Q: The target is phosphoribosyl-AMP cyclohydrolase from Chlorobaculum parvum: MSENQDTQKSFLETVKFDDRGLVPAIVQDHETGKVLMMAWMNLESLKMTLEKKKACYWSRSRNKLWLKGESSGNMQDVHDIMIDCDGDTLLLKVSQKGGACHVGYHSCFYRKTTDGEQMEICDTLMFDPEEVYGKKS

The starting design is an 88-residue minibinder: GFSSEEELEEYFKKKLRKAAKKRALEIKEKGISFEKAYQKMYILAAEMLQFYFENGLAFLVLDTHEFFSQLFEFGIAEMKKFLEELNQ

The two are predicted to dock like this:
């Protein structure tokens, strides 16, 4: 029997949580490769994510689990959970139907700057505001 | 002004609850689709976020994305609740 198998850790044991018991999670669209958002996870939320295959984060401000999209229906189906070389950052590969962003964009990274002065929108709304309100000027 | 994240959250929840009731009434009385009402809630969320940044309120909130994401969920839950009440 090889002793090397006895030294391999489970995925959960490999994760290095910070002093608060948290690990950052980058969230990426499984089909397009687009980075959608970043959030924080603790051991409990990570276990729930693995169990449900739905992204569940940890709310630092509310000190509780945050099952993404529970009321809105914009849940994130988790295909893969990847870990960085240091074990202290996760990458979730997800599928979602709506936007990751609370304002309707596909990604929370919908604004960019090149010069550090001005920002411009660089993503598409998942709905047409003119269709919603039925007017244009 | 605002002196805490909790105070700001309650302010935004009040606006969301009022809007949620209006959207539910529009669905029931004017026949707009739930999807259109839902998208109007997104537009409100964008206006709230703009107000938040324009008024320099970010220092009150630990995580802006989480804060507004959970507010949006609250608004949708309220809209569904009002719609259910209108159908009883």
């Amino acid at each position: 029997m090889s002793e090397n198998q006895d030294t391999q850790k489970s995925f959960l044991e490999t994760v290095k949580f910070d002093d608060r018991g948290l690990v950052p999670a980058i969230v990426q669209d499984h089909e397009t490769g687009k980075v959608l958002m970043m959030a924080w996870m603790n051991l409990e939320s990570l276990k729930m994510t693995l169990e449900k295959k739905k992204a569940c984060y940890w709310s630092r401000s509310r000190n509780k689990l945050w099952l993404k999209g529970e009321s809105s229906g914009n849940m994130q189906d988790v295909h893969d959970i990847m870990i960085d070389c240091d074990g202290d950052t996760l990458l979730l590969k997800v599928s979602q139907k709506g936007g990751a962003c609370h304002v309707g964009y596909h990604s929370c990274f919908y604004r960019k700057t090149t010069d550090g002065e001005q920002m411009e929108i660089c993503d598409t709304l998942m709905f047409d505001p003119e269709e919603v309100y039925g007017k244009k000027s | 002004g605002f002196s805490s994240e909790e105070e700001l959250e309650e302010y935004f929840k009040k606006k969301l609850r009022k809007a949620a009731k209006k959207r539910a009434l529009e669905i029931k009385e004017k026949g707009i689709s739930f999807e259109k009402a839902y998208q109007k809630m997104y537009i409100l969320a964008a206006e709230m976020l703009q107000f938040y940044f324009e008024n320099g309120l970010a220092f009150l909130v630990l995580d802006t994305h989480e804060f507004f994401s959970q507010l949006f969920e609250f608004g949708i839950a309220e809209m569904k609740k009002f719609l259910e009440e209108l159908n009883q």

All structures and outcomes here are computed predictions, and none has been tested by experiment.

What does Arg23Phe + Tyr38Lys do to the binder?

A: These positions lie in helices 1 and 2, and their original contacts are unknown because the starting design cannot be placed reliably on the target. Predicted affinity increases, making this the running best. Lys38 hydrogen-bonds to target Asn74 and the backbone of target Ser72, while Phe23 makes no consistent contact. The lysine may anchor the binder, but neither substitution is tested alone.

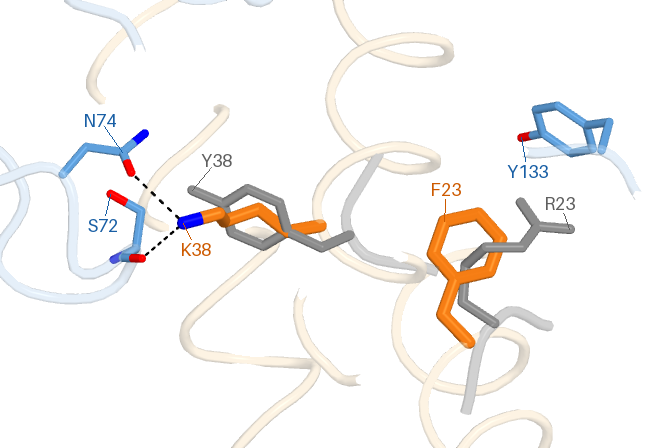
Tyr38Lys + Arg23Phe, with old side chains gray, new ones orange, and target Ser72, Asn74 and Tyr133 blue. Here and below, any dashes link polar atoms that lie close in one sampled model; the description keeps to bonds found in a majority of the models.

Q: What about Leu49Asp, in helix 2?

A: Leu49 only grazes target His102, Val103 and Tyr110. Computed binding goes up, and the substitution is kept. Asp49 hydrogen-bonds to His102 and rests against Val103, so a short polar side chain seems to make better use of this target loop.

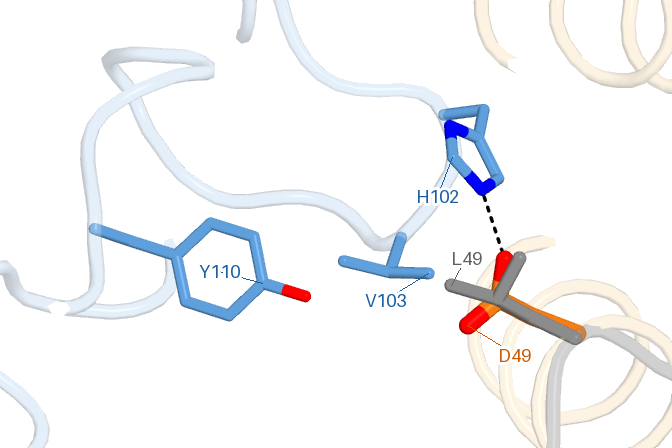
Leu49Asp beside target His102, Val103 and Tyr110.

Q: And Lys36Leu, in the same helix?

A: Lys36 hydrogen-bonds to the backbone of target Glu131 and lies against target Val132. The substitution is predicted to be neutral and is not kept. Leucine retains the Val132 contact without the hydrogen bond, suggesting that this bond adds little.

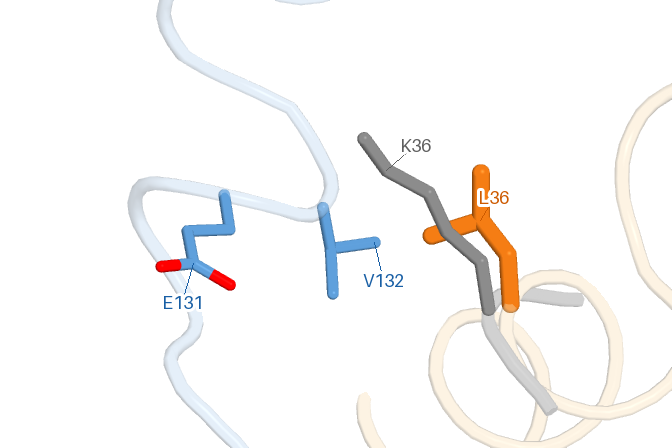
Lys36Leu with target Glu131 and Val132.

Q: How does Ala45Ile fare?

A: Ala45, in helix 2, brushes target His102 and Val103. Predicted affinity is about unchanged, so the running best stands. Isoleucine presses against His102, but binder Asp49 loses its contacts with both target residues, and the gain and loss may cancel.

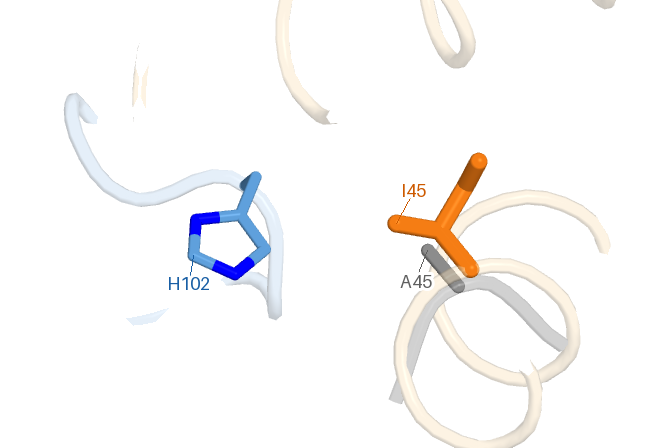
Ala45Ile next to target His102.

Q: What happens with Ile43Trp + Glu73Leu?

A: Ile43, in helix 2, nestles against target Phe127, Pro129, Val132 and Tyr133. Glu73, in helix 3, contacts target Gly69, Ser71 and Ser72, hydrogen-bonding to both serine backbones and the Ser72 side chain. This candidate is expected to be a far weaker binder and is dropped. No reliable bound arrangement emerges. Crowding by tryptophan or the loss of glutamate's hydrogen bonds could be responsible.

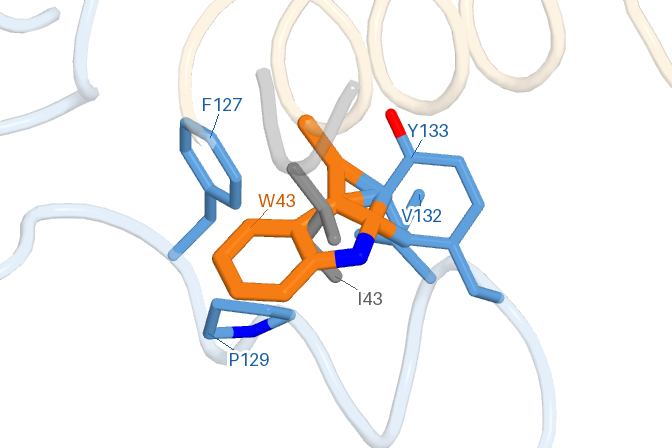
Ile43Trp with target Phe127, Pro129, Val132 and Tyr133.

Q: What does Lys36His do?

A: Lys36 again starts out touching target Val132 and bonding to the target's Glu131 backbone. Computed binding holds steady, and lysine stays. Histidine touches Val132 and hydrogen-bonds to its backbone. With leucine also neutral, this position looks tolerant.

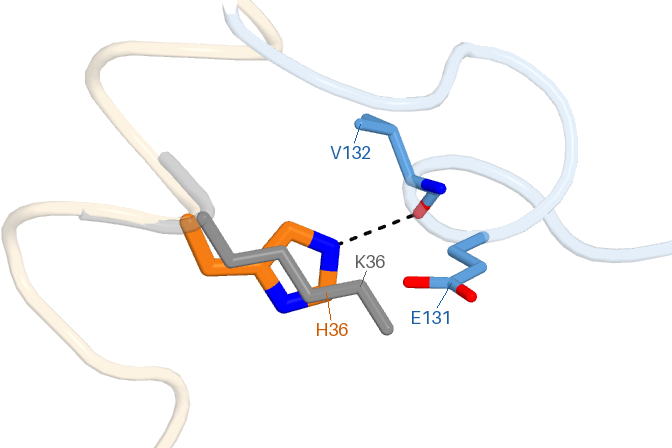
Lys36His with target Glu131 and Val132.

Q: And Phe68Ser + Lys80His, in helix 3?

A: Phe68 rests on target His102, and Lys80 hydrogen-bonds to the backbone of target Ser71. The pair is predicted to be deleterious and is discarded. Ser68 still touches His102, but His80 hardly reaches Ser71. Either the smaller surface of serine or the missing hydrogen bond could account for the decline.

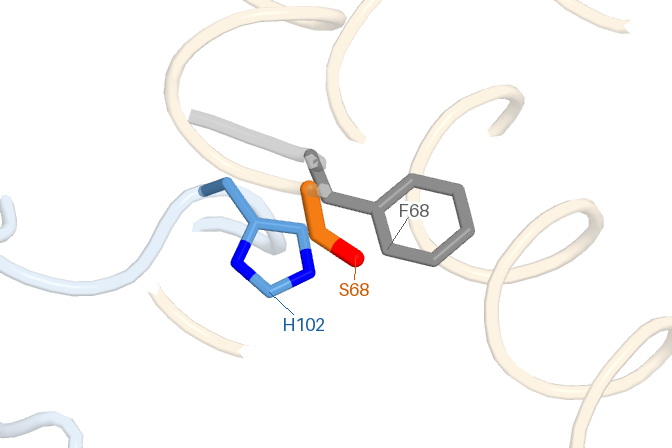
Phe68Ser next to target His102.

Q: What comes of Ala45Tyr?

A: The alanine has only glancing contact with target His102 and Val103. Predicted affinity decreases, so it stays. Tyr45 lies against His102, and binder Asp49 loses touch with Val103. The neutral isoleucine does both as well, so the ring's greater bulk is a likelier cause.

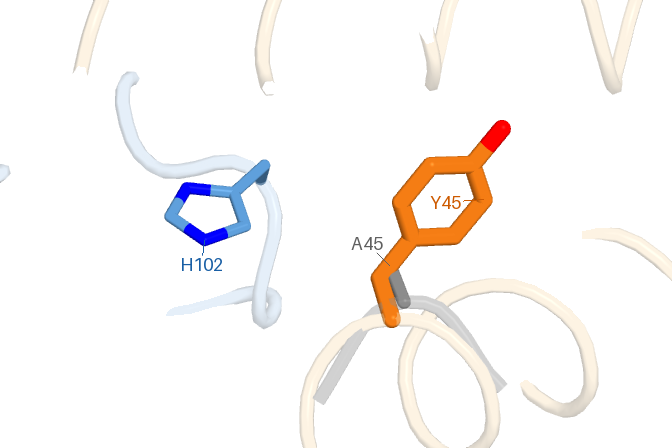
Ala45Tyr next to target His102.

Q: What about Glu73Leu alone?

A: Glu73 makes the hydrogen bonds to target Ser71 and Ser72. Computed binding goes down sharply, and the candidate is set aside. The binder again has no dependable placement, probably because leucine's side chain cannot accept those bonds. This substitution suffices to explain the earlier pair's loss, leaving the effect of Ile43Trp unknown.

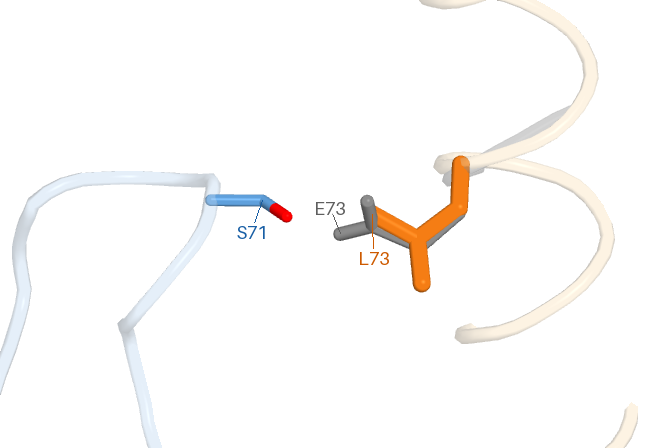
Glu73Leu near target Ser71, with the old binder superimposed on the new pose.

Q: How does Lys40Ile + Tyr42Phe turn out, in helix 2?

A: Lys40 leans on target Val132 and Tyr133. Tyr42 hydrogen-bonds to target Asn74 and touches target His102, Val103, Gly104 and Phe127. The pair is predicted to be neutral and is not carried forward. Ile40 has no lasting contact, while Phe42, lacking the hydroxyl, sits against His102, Phe127 and Val132. Binder Lys38 also loses its bond to Asn74, but a new one between binder Gln39 and target Glu131 may help compensate.

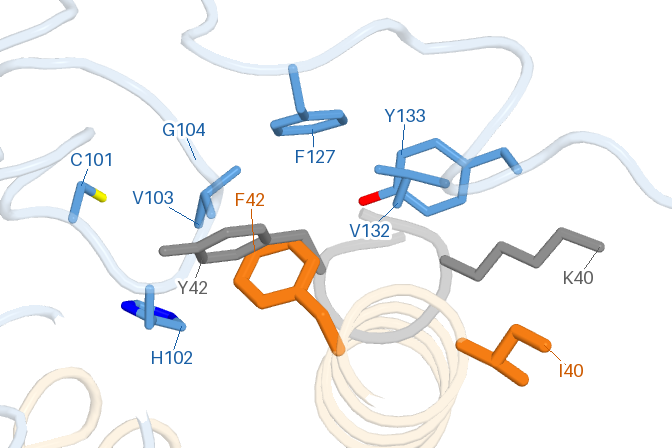
Lys40Ile + Tyr42Phe with target residues including His102, Val103, Phe127, Val132 and Tyr133.

Q: And Met41Phe?

A: Met41, in helix 2, has no consistent contact with the target. The substitution is expected to enhance affinity and joins the running best. Phe41 has no such contact either, though binder Lys38 now settles against target Ser72. The contacts do not clearly explain the gain, which might come from within the binder's fold.

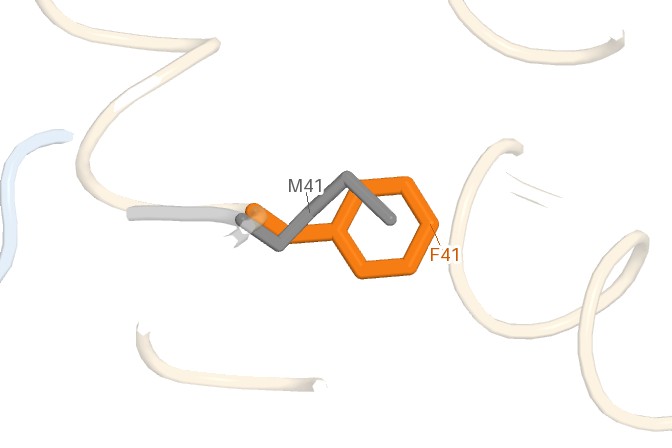
Met41Phe, with no target residue near enough to be drawn.

Q: What does Ala45Met + Gln50Glu do?

A: In the running best, Ala45 now sits against target His102, while Gln50, also in helix 2, has no regular partner on the target. Predicted affinity increases slightly, and both are kept. Met45 touches His102, and Glu50 remains unengaged. Flexible methionine may fit here more easily than isoleucine or tyrosine, but its effect cannot be separated from that of Glu50.

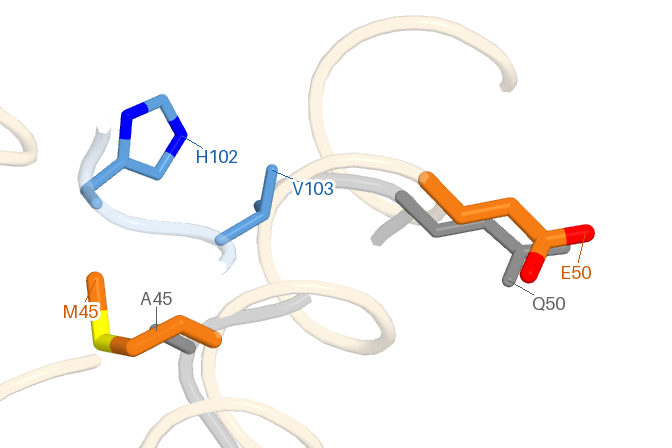
Ala45Met + Gln50Glu with target His102 and Val103.

Q: What about Gln39Lys?

A: Gln39, in helix 2, lies against target Phe127. Computed binding probably goes down, so glutamine stays. Lysine keeps that contact and adds target Val132. A charge beside these nonpolar residues may be unfavorable, though the contacts show no clear cause.

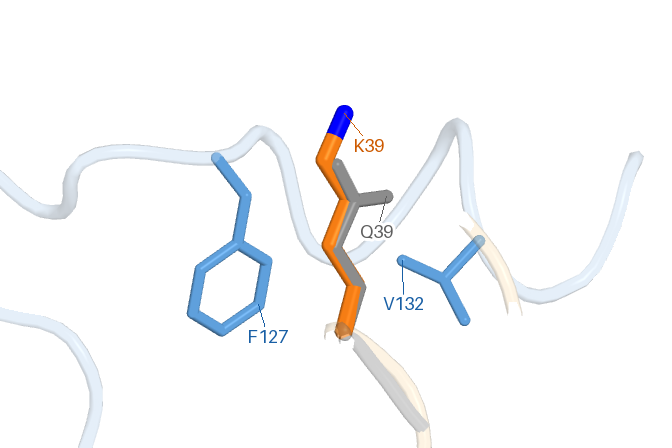
Gln39Lys with target Phe127 and Val132.

Q: How does Asp49Glu compare?

A: Asp49 hydrogen-bonds to target His102 and touches target Val103. Predicted affinity stays about level, and aspartate remains. Glu49 keeps the bond and now rests on His102, and a salt bridge appears between binder Glu5 and target Arg62. Either acid seems able to serve the histidine.

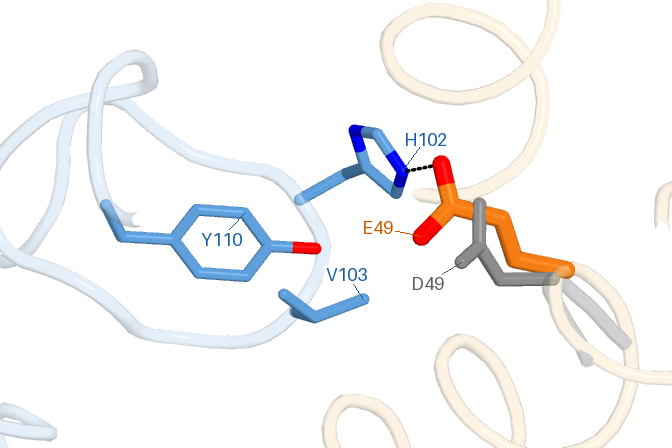
Asp49Glu with target His102, Val103 and Tyr110.

Q: And Glu5Phe, in helix 1?

A: Glu5 just skims target Ser61. The substitution is predicted to be neutral and is left out. Phe5 makes fuller contact with Ser61, and helix 3 gains contacts nearby. Covering a small polar residue with a ring may offer little.

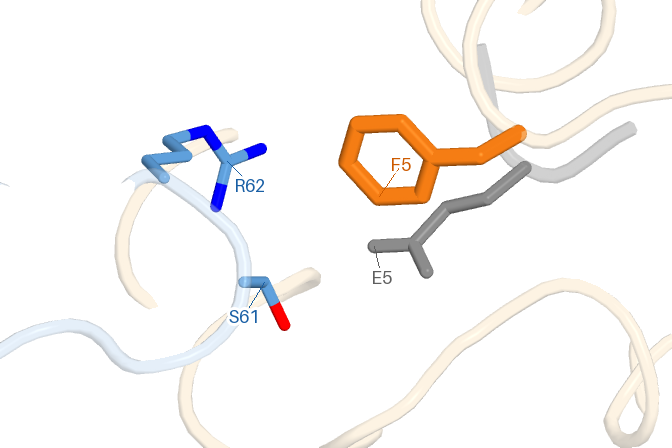
Glu5Phe with target Ser61 and Arg62.

Q: What happens with Gln70Glu + Glu73Asp, in helix 3?

A: Gln70 hydrogen-bonds to target Arg62 and rests on target Trp66, while Glu73 bonds to target Ser71 and Ser72. The pair is expected to reduce affinity greatly and is rejected. Glu70 keeps Trp66 but trades Arg62 for a hydrogen bond to target Ser59 and a salt bridge with target Lys64. Asp73 still bonds to Ser72 but swaps the Ser71 backbone for that of target Gly69. Binder Ile43 also loses target Phe127 and Tyr133. The shorter acid may pull the binder out of position, although either substitution could be responsible.

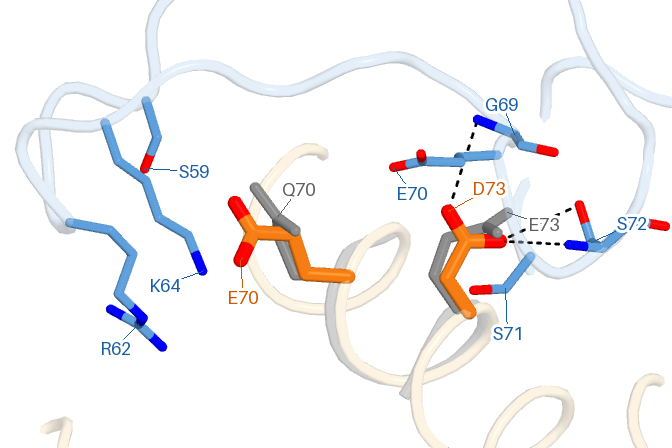
Gln70Glu + Glu73Asp with target residues including Ser59, Arg62, Lys64, Gly69, Ser71 and Ser72.

Q: Which candidate is best overall?

A: It carries Arg23Phe + Tyr38Lys + Met41Phe + Ala45Met + Leu49Asp + Gln50Glu and is expected to be a far stronger binder than the start, with moderate confidence in its modelled interface. Its sequence is: GFSSEEELEEYFKKKLRKAAKKFALEIKEKGISFEKAKQKFYILMAEMDEFYFENGLAFLVLDTHEFFSQLFEFGIAEMKKFLEELNQ

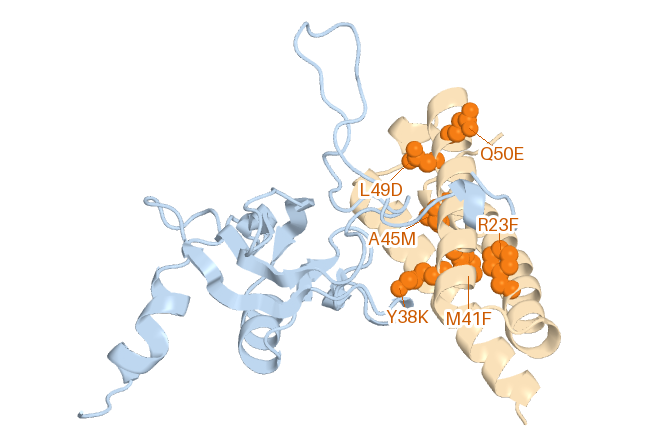
The final complex, with the target pale blue, the binder pale orange and side chains that differ from the start as orange spheres.

Q: What does this target want from a binder?

A: The predictions most clearly favor glutamate at binder position 73, hydrogen-bonded to target Ser71 and Ser72. They also favor an acid at 49 for target His102, and phenylalanine at 41 despite its lack of steady contact. Lysine at 38, reaching target Ser72 and Asn74, and methionine at 45, against His102, are supported only as members of pairs.

In the modelled interface, binder Tyr42 and Ile43 cover nonpolar surface around target Phe127, and binder Phe68 meets His102. Binder Glu9, Asp63, Glu66 and Gln70 supply polar partners for the target stretch from Ser59 to Arg62, though none is tested alone. Binder position 36 accepts varied side chains.

The predictions argue against leucine at 73, tyrosine at 45, the pairs Gln70Glu + Glu73Asp and Phe68Ser + Lys80His, and probably lysine at 39. Extra contacts alone do not reliably raise predicted affinity.